# Side-chain replacements in a minibinder against a LysM domain-containing protein

The target is a LysM domain-containing protein from Bacillaceae. Its site spans helices, loops and a short stretch of strand, and mixes nonpolar side chains with charged ones.

Target sequence: MKKGKAWVMAVLCGIFFFAGHADAATIHTVKRGDTLWKIAKQYGVPLKQLMQKNRKDDRLYPGEKLIIPNAGITAAEKDLLARLVHAEAKGEPYAGKVAVATVVLNRVDHPDFPDTIRAVIYERSGGHYAFTPVANGTINEPADRESYRAVEEALAFRGLGNGSLYFYNPKTAKSKWLRSRPVTVVIGNHVFAK

Starting binder, 88 residues: DEDIPGLLTPEQIAELQRIIEQFPELEMLFIKNLAKKNAKDQLMIVLVLIMIIRDLVEEGNPEAPEALKKLEKIKKDLKEAIKEAKEQ

Here is the predicted structure of the unmutated complex.
């Protein structure tokens, strides 16, 4: 006759284990000095969706309540994107860091590319990684604060920019196809292209 | 809704491009294909530019008030053009 038994509490995990979580709406109460642009950057959400969700395209007044839309990315995806920006755009102007993040987001939103940030960043084409930091492991280095801010700004700009899908340093890039793509903007050492 | 072709005039597009080039905060928004966008997307871009320029006005940028004035006129004219196109 044994005496020790462990009653497993598994009986309570069934219902709540698979409960779909509807995220509660995040509500922002407007403070003096707020603008929709500043709020979009603060929450890392697209300005376009923030305006549409709240039917706002005008000035804000303190005390107004805004529904903050879902950013559409997880904290882990934001960190991964920030680490890519840090590795790709170290020493580049802030606008160049925002533009690198924007290229990744444009790819996610484009039908010819994978539909998640991770899948875009880790994409292989012709046996090569799309991004050098994945190939050489610098993607695993922590991102600095400026790179996180650039990602938050790129999220605020999502869907608004010039639609760049590529960037390269013209001093080092060897691909004739890439160099033949229509240029959108040149920022620092990078040419951005479609 | 998205079947209305772009309604910004060449002069308005040129003015928007000058404003984008004038402010470093807008550098990544340089939009080569603005003329080819439908009217709804053109209006959304104008509204976003206004929002960003209003922030610069609040921050005391000395060039932003005149740019805002130009953007507000383009917004008004574009909204009127869209309304007229829908009434056809």
């Amino acid at each position: 006759m044994k005496k020790g038994k462990a009653w497993v509490m598994a009986v309570l995990c069934g219902i709540f284990f698979f409960a779909g979580h509807a995220d509660a709406a995040t509500i922002h109460t407007v403070k003096r000095g707020d603008t929709l642009w500043k709020i979009a950057k603060q929450y890392g959400v697209p300005l376009k969706q923030l305006m549409q969700k709240n039917r706002k395209d005008d000035r804000l007044y303190p005390g107004e309540k805004l529904i903050i839309p879902n950013a559409g990315i997880t904290a882990a995806e934001k960190d991964l994107l920030a680490r890519l920006v840090h590795a790709e755009a170290k020493g580049e102007p802030y606008a160049g860091k925002v533009a690198v993040a924007t290229v990744v987001l444009n790819r996610v939103d484009h039908p010819d590319f994978p539909d998640t940030i991770r899948a875009v960043i880790y994409e292989r084409s012709g046996g090569h990684y799309a991004f050098t930091p994945v190939a050489n492991g610098t993607i695993n280095e922590p991102a600095d604060r400026e790179s996180y801010r650039a990602v938050e700004e790129a999220l605020a700009f999502r869907g608004l920019g010039n639609g760049s899908l590529y960037f390269y340093n013209p001093k080092t890039a060897k691909s004739k196809w890439l160099r033949s793509r229509p240029v959108t903007v040149v920022i620092g050492n990078h040419v951005f292209a479609k | 809704d998205e079947d209305i072709p772009g309604l910004l005039t060449p002069e308005q597009i040129a003015e928007l491009q000058r404003i984008i080039e004038q402010f470093p905060e807008l550098e990544m928004l340089f939009i080569k294909n603005l003329a080819k966008k439908n009217a709804k997307d053109q209006l959304m871009i104008v509204l976003v530019l206004i929002m960003i320029i209003r922030d610069l006005v609040e921050e005391g940028n000395p060039e932003a008030p005149e740019a805002l004035k130009k953007l507000e006129k383009i917004k008004k004219d574009l909204k009127e053009a869209i309304k007229e196109a829908k009434e056809q």

The site's nonpolar residues include Trp37, Met51, Ala95, Val98, Phe157, Leu160 and Ile187, and its charged ones include Lys38, Lys48, Asp57, Asp58 and Arg59. None of these binders has been made or assayed; all structures and binding effects are computed. Each mutant is compared with the running best, initially the starting binder.

## L29P

What is the net effect on binding when the binder takes L29P? A net loss is predicted. Leu29, in the binder's second helix, rests against target Phe157, whereas proline meets target Ala95, Val185 and Ile187. Proline lacks a backbone amide hydrogen, so it may distort the helix and shift this segment. Leucine stays.

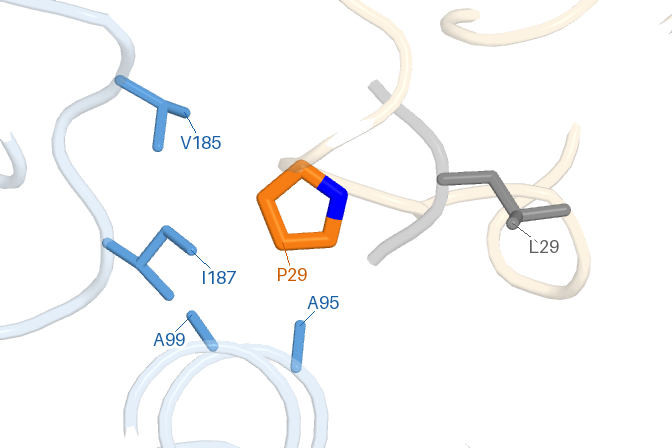
L29P with the old binder laid onto the new pose, showing the old side chain in gray, the new in orange, and target Ala95, Ala99, Val185 and Ile187 in blue. Dashes in these pictures mark polar contacts in a single prediction; the description keeps to bonds found in a majority of the models.

## E27I

Does E27I leave the binder's affinity intact? Yes, predicted affinity is about the same. Glu27, in the binder's second helix, lies against target Ile187; isoleucine keeps that contact and adds target Val185. The extra nonpolar contact brings no evident benefit, and glutamate stays.

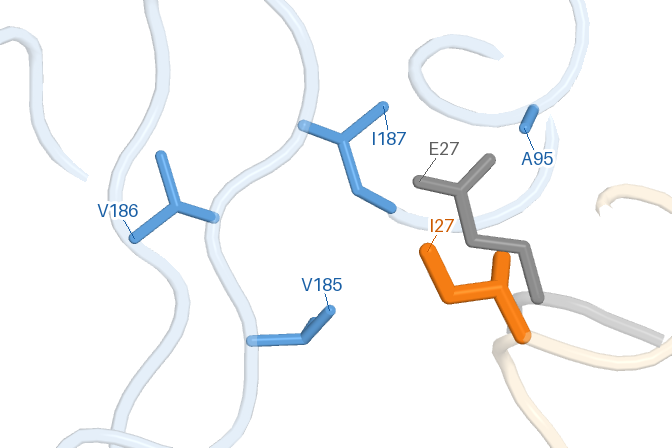
E27I beside target Ala95, Val185 and Ile187.

## I31V

What would you expect if I31V were applied to the binder? Expect roughly unchanged binding. Ile31, in the binder's second helix, only grazes target Leu160, Gly161 and Asn162, and the shorter valine makes no lasting contact. There seems to be little to lose in this pose, and isoleucine stays.

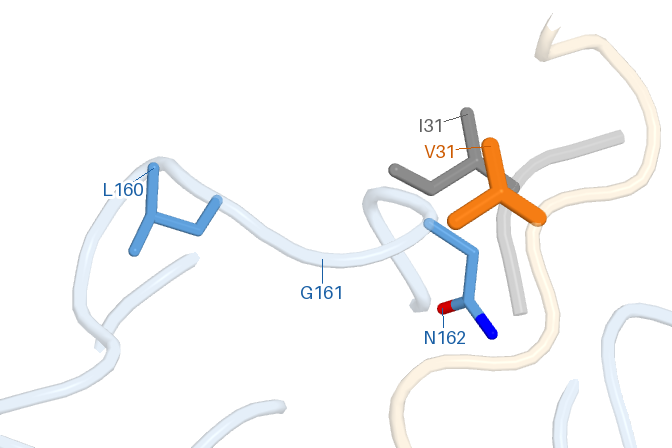
I31V near target Leu160, Gly161 and Asn162.

## M51R

Would the M51R mutant be expected to bind less well than the running best? Yes, much weaker binding is predicted. Met51, in the binder's third helix, nestles against target Leu36 and Trp37. With arginine, the binder cannot be placed reliably, plausibly because burying a charge there is costly. Methionine stays.

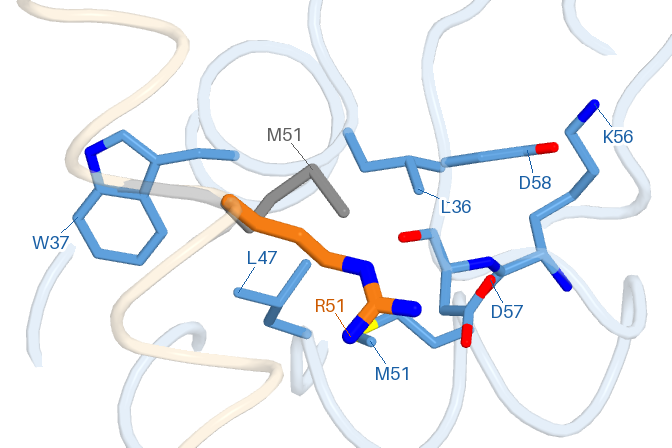
The M51R mutant laid onto the earlier pose, among target residues including Leu36, Trp37 and Asp58.

## L47F

With L47F, does the binder become less sticky toward the target? No, it is predicted to become stickier. Leu47, in the binder's third helix, touches target Asp57, while phenylalanine also reaches target Met51 and Asp58. Binder Arg54 gains a hydrogen bond to the backbone of target Asp58. The broad ring probably seats the helix better against this loop. This mutant becomes the running best.

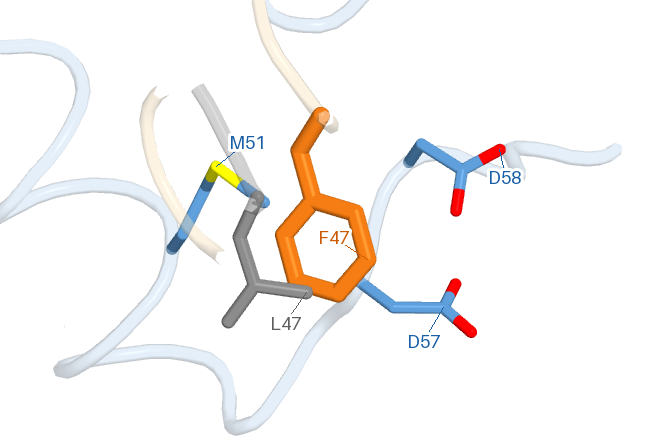
L47F beside target Met51, Asp57 and Asp58.

## M44I

What is the net effect of altering the running best with M44I? A net gain in binding is predicted. At this position in the binder's third helix, both side chains contact target Lys48, Met51 and Leu160, so the contacts alone do not explain it. The less flexible isoleucine may give up less freedom on binding. M44I is carried forward.

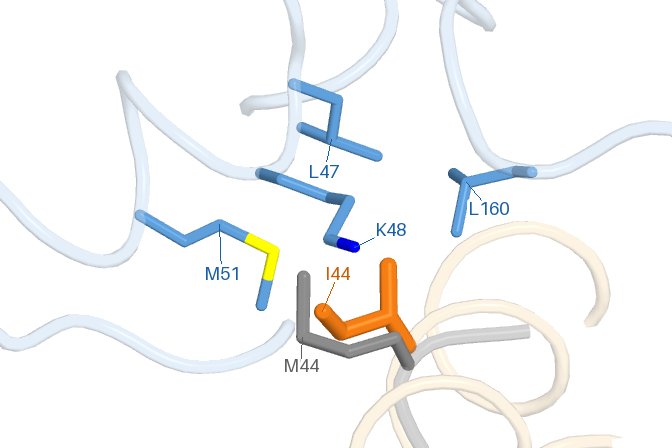
M44I among target Leu47, Lys48, Met51 and Leu160.

## I52R

Does I52R leave affinity intact? No, predicted affinity drops sharply. Ile52, in the binder's third helix, leans on target Trp37. Arginine still touches the ring and adds a salt bridge to target Glu153, but binder Met51 loses target Thr35 and Leu36. The new ion pair apparently cannot make up for the disturbed packing. Isoleucine stays.

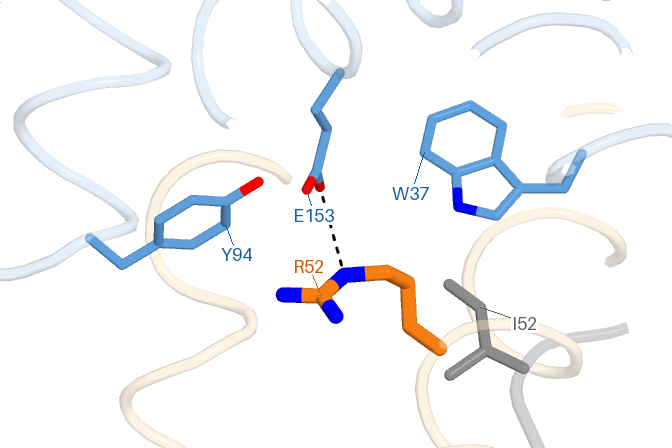
I52R with target Trp37, Tyr94 and Glu153.

## M51H

What would you expect from M51H? Much weaker binding is expected. Binder Met51 now spans target Thr35, Leu36, Trp37 and Asp58, of which histidine retains only Thr35 and Trp37. Binder Arg54 also loses its hydrogen bond to the target backbone. Taken with M51R, this suggests that the spot needs a pliable, nonpolar chain. Methionine stays.

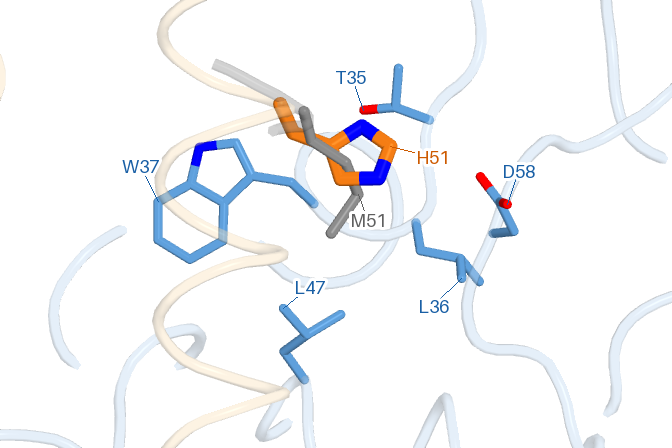
M51H among target residues including Thr35, Leu36, Trp37 and Asp58.

## K37M

Would the K37M mutant be expected to bind the target less well? No; better binding is predicted. Lys37, in a binder loop, hydrogen-bonds to the backbone of target Leu160 and Gly161, whereas methionine merely brushes Gly161. The gain may arise elsewhere: binder Glu2 pairs with target Lys48, and binder Val48 and Ile50 reach target Phe157 and Asp58, respectively. K37M joins the running best.

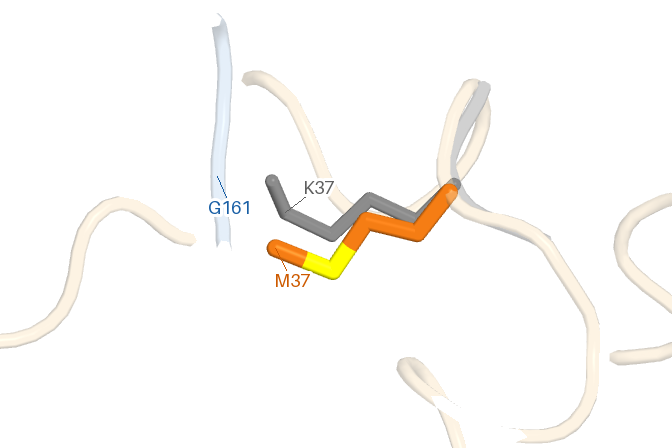
K37M near target Gly161, with the old binder laid onto the new pose.

## F47N

Does F47N make the binder less sticky toward the target? Yes, far less sticky, by prediction. Binder Phe47 covers target Met51, Asp57 and Asp58, while asparagine offers only a hydrogen bond to the backbone of Asp57. One polar link seems a poor substitute for the ring's surface, and phenylalanine stays.

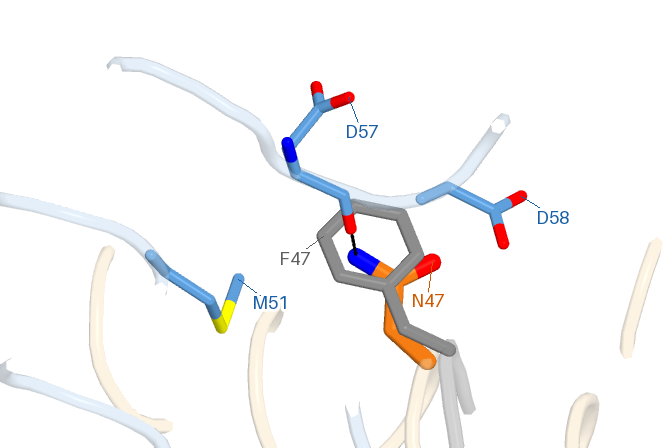
F47N beside target Met51, Asp57 and Asp58.

## F30T

What net effect does F30T have on binding? A net loss is computed. Phe30, in the binder's second helix, sits against target Val98, Ala99 and Ile187. Threonine just skims target Asn162 and Ile187, and is probably too small and polar to cover this hydrophobic patch. Phenylalanine stays.

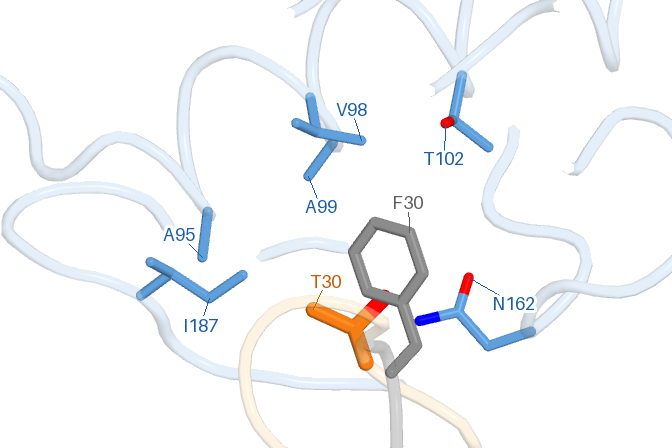
F30T among target residues including Val98, Ala99, Asn162 and Ile187.

## I52G

Is affinity intact after I52G? No, modelled affinity drops. Binder Ile52 touches target Trp37, while glycine has no stable contact with the target. Losing that packing is the likely cost, and glycine may also loosen the helix. A new hydrogen bond from binder Asn33 to target Asn162 appears not to compensate. Isoleucine stays.

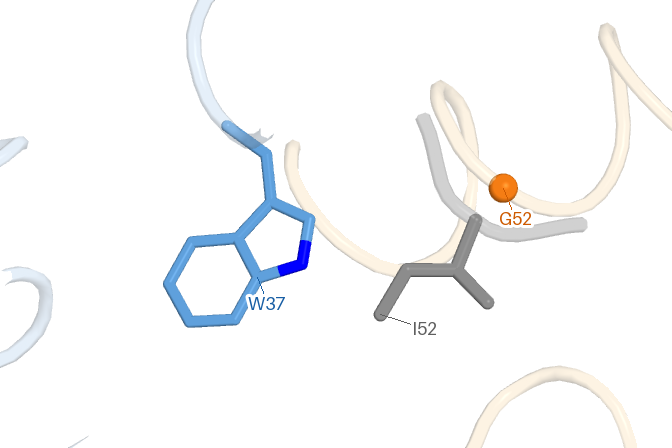
I52G beside target Trp37.

## E27L

What would you expect if the binder carried E27L? Far weaker binding is expected. Binder Glu27 now lightly touches target Tyr94 and Ala95, and leucine grazes only Ala95. The contacts that binder Glu2, Val48 and Ile50 gained with K37M disappear, hinting at a wider shift. The local contacts do not explain so large a loss, particularly as isoleucine is tolerated here in the starting binder. Glutamate stays.

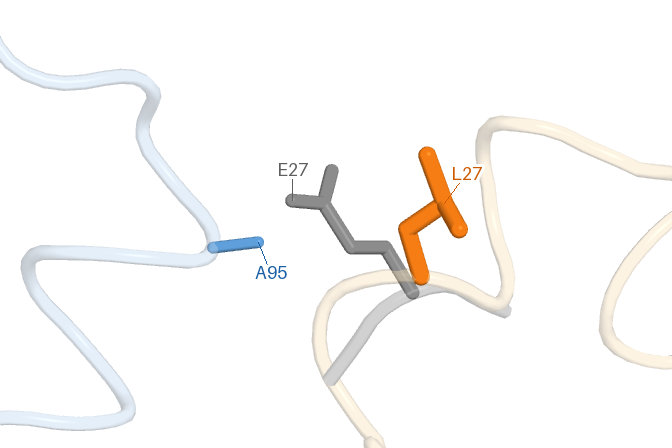
E27L near target Ala95, with the old binder laid onto the new pose.

## N33D

Would the N33D mutant be expected to bind less well? No, comparable binding is predicted. Asn33, in a binder loop, rests on target Asn162; aspartate instead forms a salt bridge with target Lys194. Binder Phe30 and Ile31 gain contacts while binder Glu2 loses its salt bridge, so the changes may cancel. Asparagine stays.

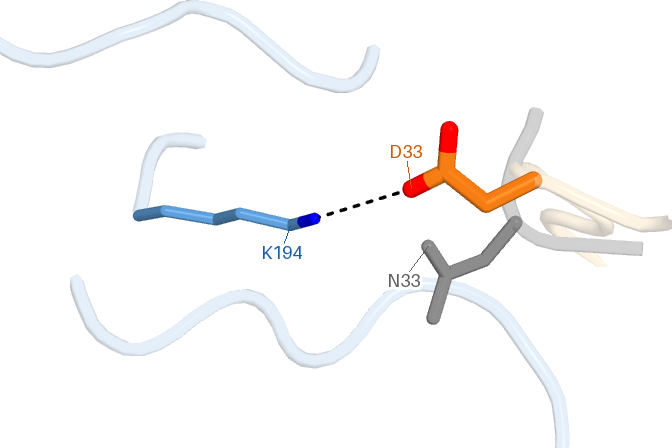
N33D near target Lys194, with the old binder laid onto the new pose.

## R54E

With R54E, does the binder become less sticky? Yes, it is predicted to be much less sticky. Arg54, in the binder's third helix, holds target Asp58 through a salt bridge and a hydrogen bond to its backbone, despite the positive target Arg59 nearby. Glutamate makes no persistent contact and may be repelled by the target's Asp57 and Asp58. Arginine stays.

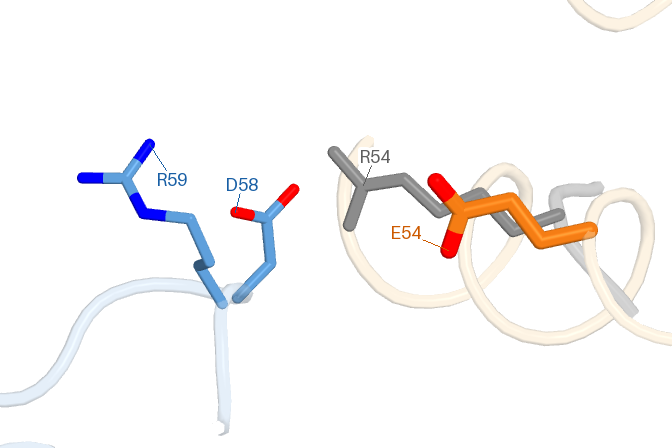
R54E with target Asp58 and Arg59.

## I44E

What is the net effect when the running best takes I44E? A large loss in binding is predicted. Binder Ile44 fits against target Lys48, Met51 and Leu160, but the glutamate mutant yields no trustworthy bound arrangement. Although the lysine might offer a charge partner, the surroundings are probably too nonpolar for a carboxylate. Isoleucine stays.

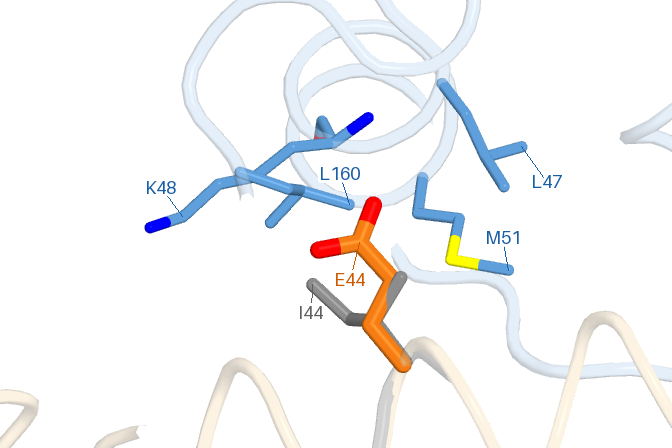
The I44E mutant laid onto the earlier pose, with target Leu47, Lys48, Met51 and Leu160.

## K32F

Does K32F leave affinity as it is? No, predicted affinity actually increases. Lys32, in a binder loop, touches target Val185, whereas phenylalanine settles against target Phe157 and Leu160, likely good partners for an aromatic ring. Binder Glu27 also gains hydrogen bonds to the backbone of target Tyr94 and Ala95. K32F is carried forward.

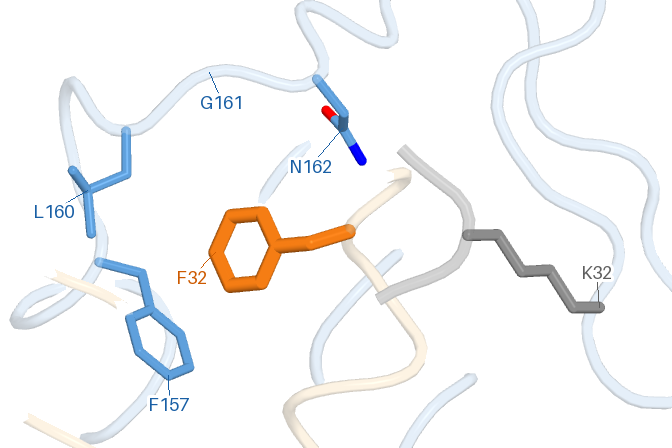
K32F with target Phe157, Leu160, Gly161 and Asn162, the old binder laid onto the new pose.

## F47Y

What would you expect from applying F47Y? Expect about the same binding. Tyrosine at binder position 47 meets target Met51, Asp57 and Asp58, just as phenylalanine does. The ring appears to do the work, with the hydroxyl adding little. Phenylalanine stays.

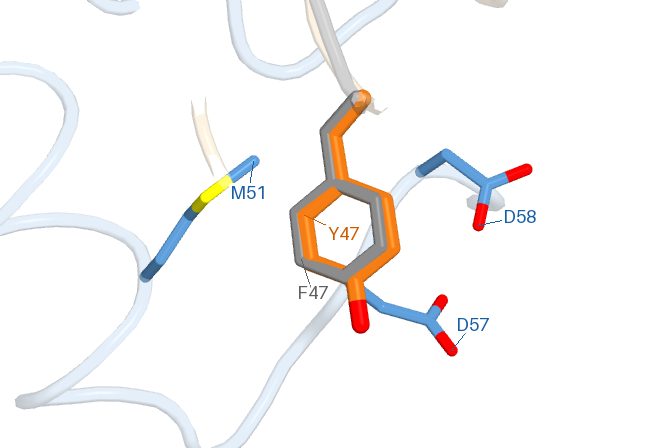
F47Y beside target Met51, Asp57 and Asp58.

## The overall best: K32F, K37M, M44I and L47F

With these four replacements, the binder is predicted to bind far better than the starting design.

Final sequence: DEDIPGLLTPEQIAELQRIIEQFPELEMLFIFNLAKMNAKDQLIIVFVLIMIIRDLVEEGNPEAPEALKKLEKIKKDLKEAIKEAKEQ

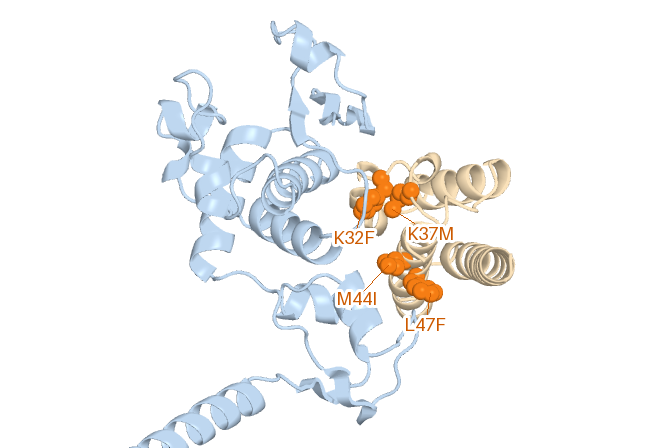
The whole final complex, with the target pale blue, the binder pale orange and the side chains that differ from the start as orange spheres.

## What does this target want from a binder?

The predictions favor a nonpolar face on the binder's third helix. That means isoleucine at 44 against target Met51 and Leu160, an aromatic ring at 47 reaching target Met51, Asp57 and Asp58, and methionine at 51 with isoleucine at 52 against target Trp37. Beside this face, they favor binder Arg54 paired with target Asp58. The final model also pairs binder Asp41, Asp55, Lys75 and Lys79 with target Lys48, Lys38, Asp58 and Asp57, respectively, though no mutant probes those binder positions.

In the binder's second helix and the following loop, the predictions favor leucine at 29 and phenylalanine at 32, both against target Phe157. They also prefer phenylalanine to threonine at 30, although that ring is not among the final model's contacts, and methionine to lysine at 37, perhaps for indirect reasons.

They disfavor charged or polar replacements on the nonpolar face (I44E, F47N, M51R, M51H and I52R), even when these bring a new hydrogen bond or salt bridge. They also argue against proline at 29, glycine at 52, a reversed charge at 54 and, for reasons the contacts leave unclear, leucine at 27.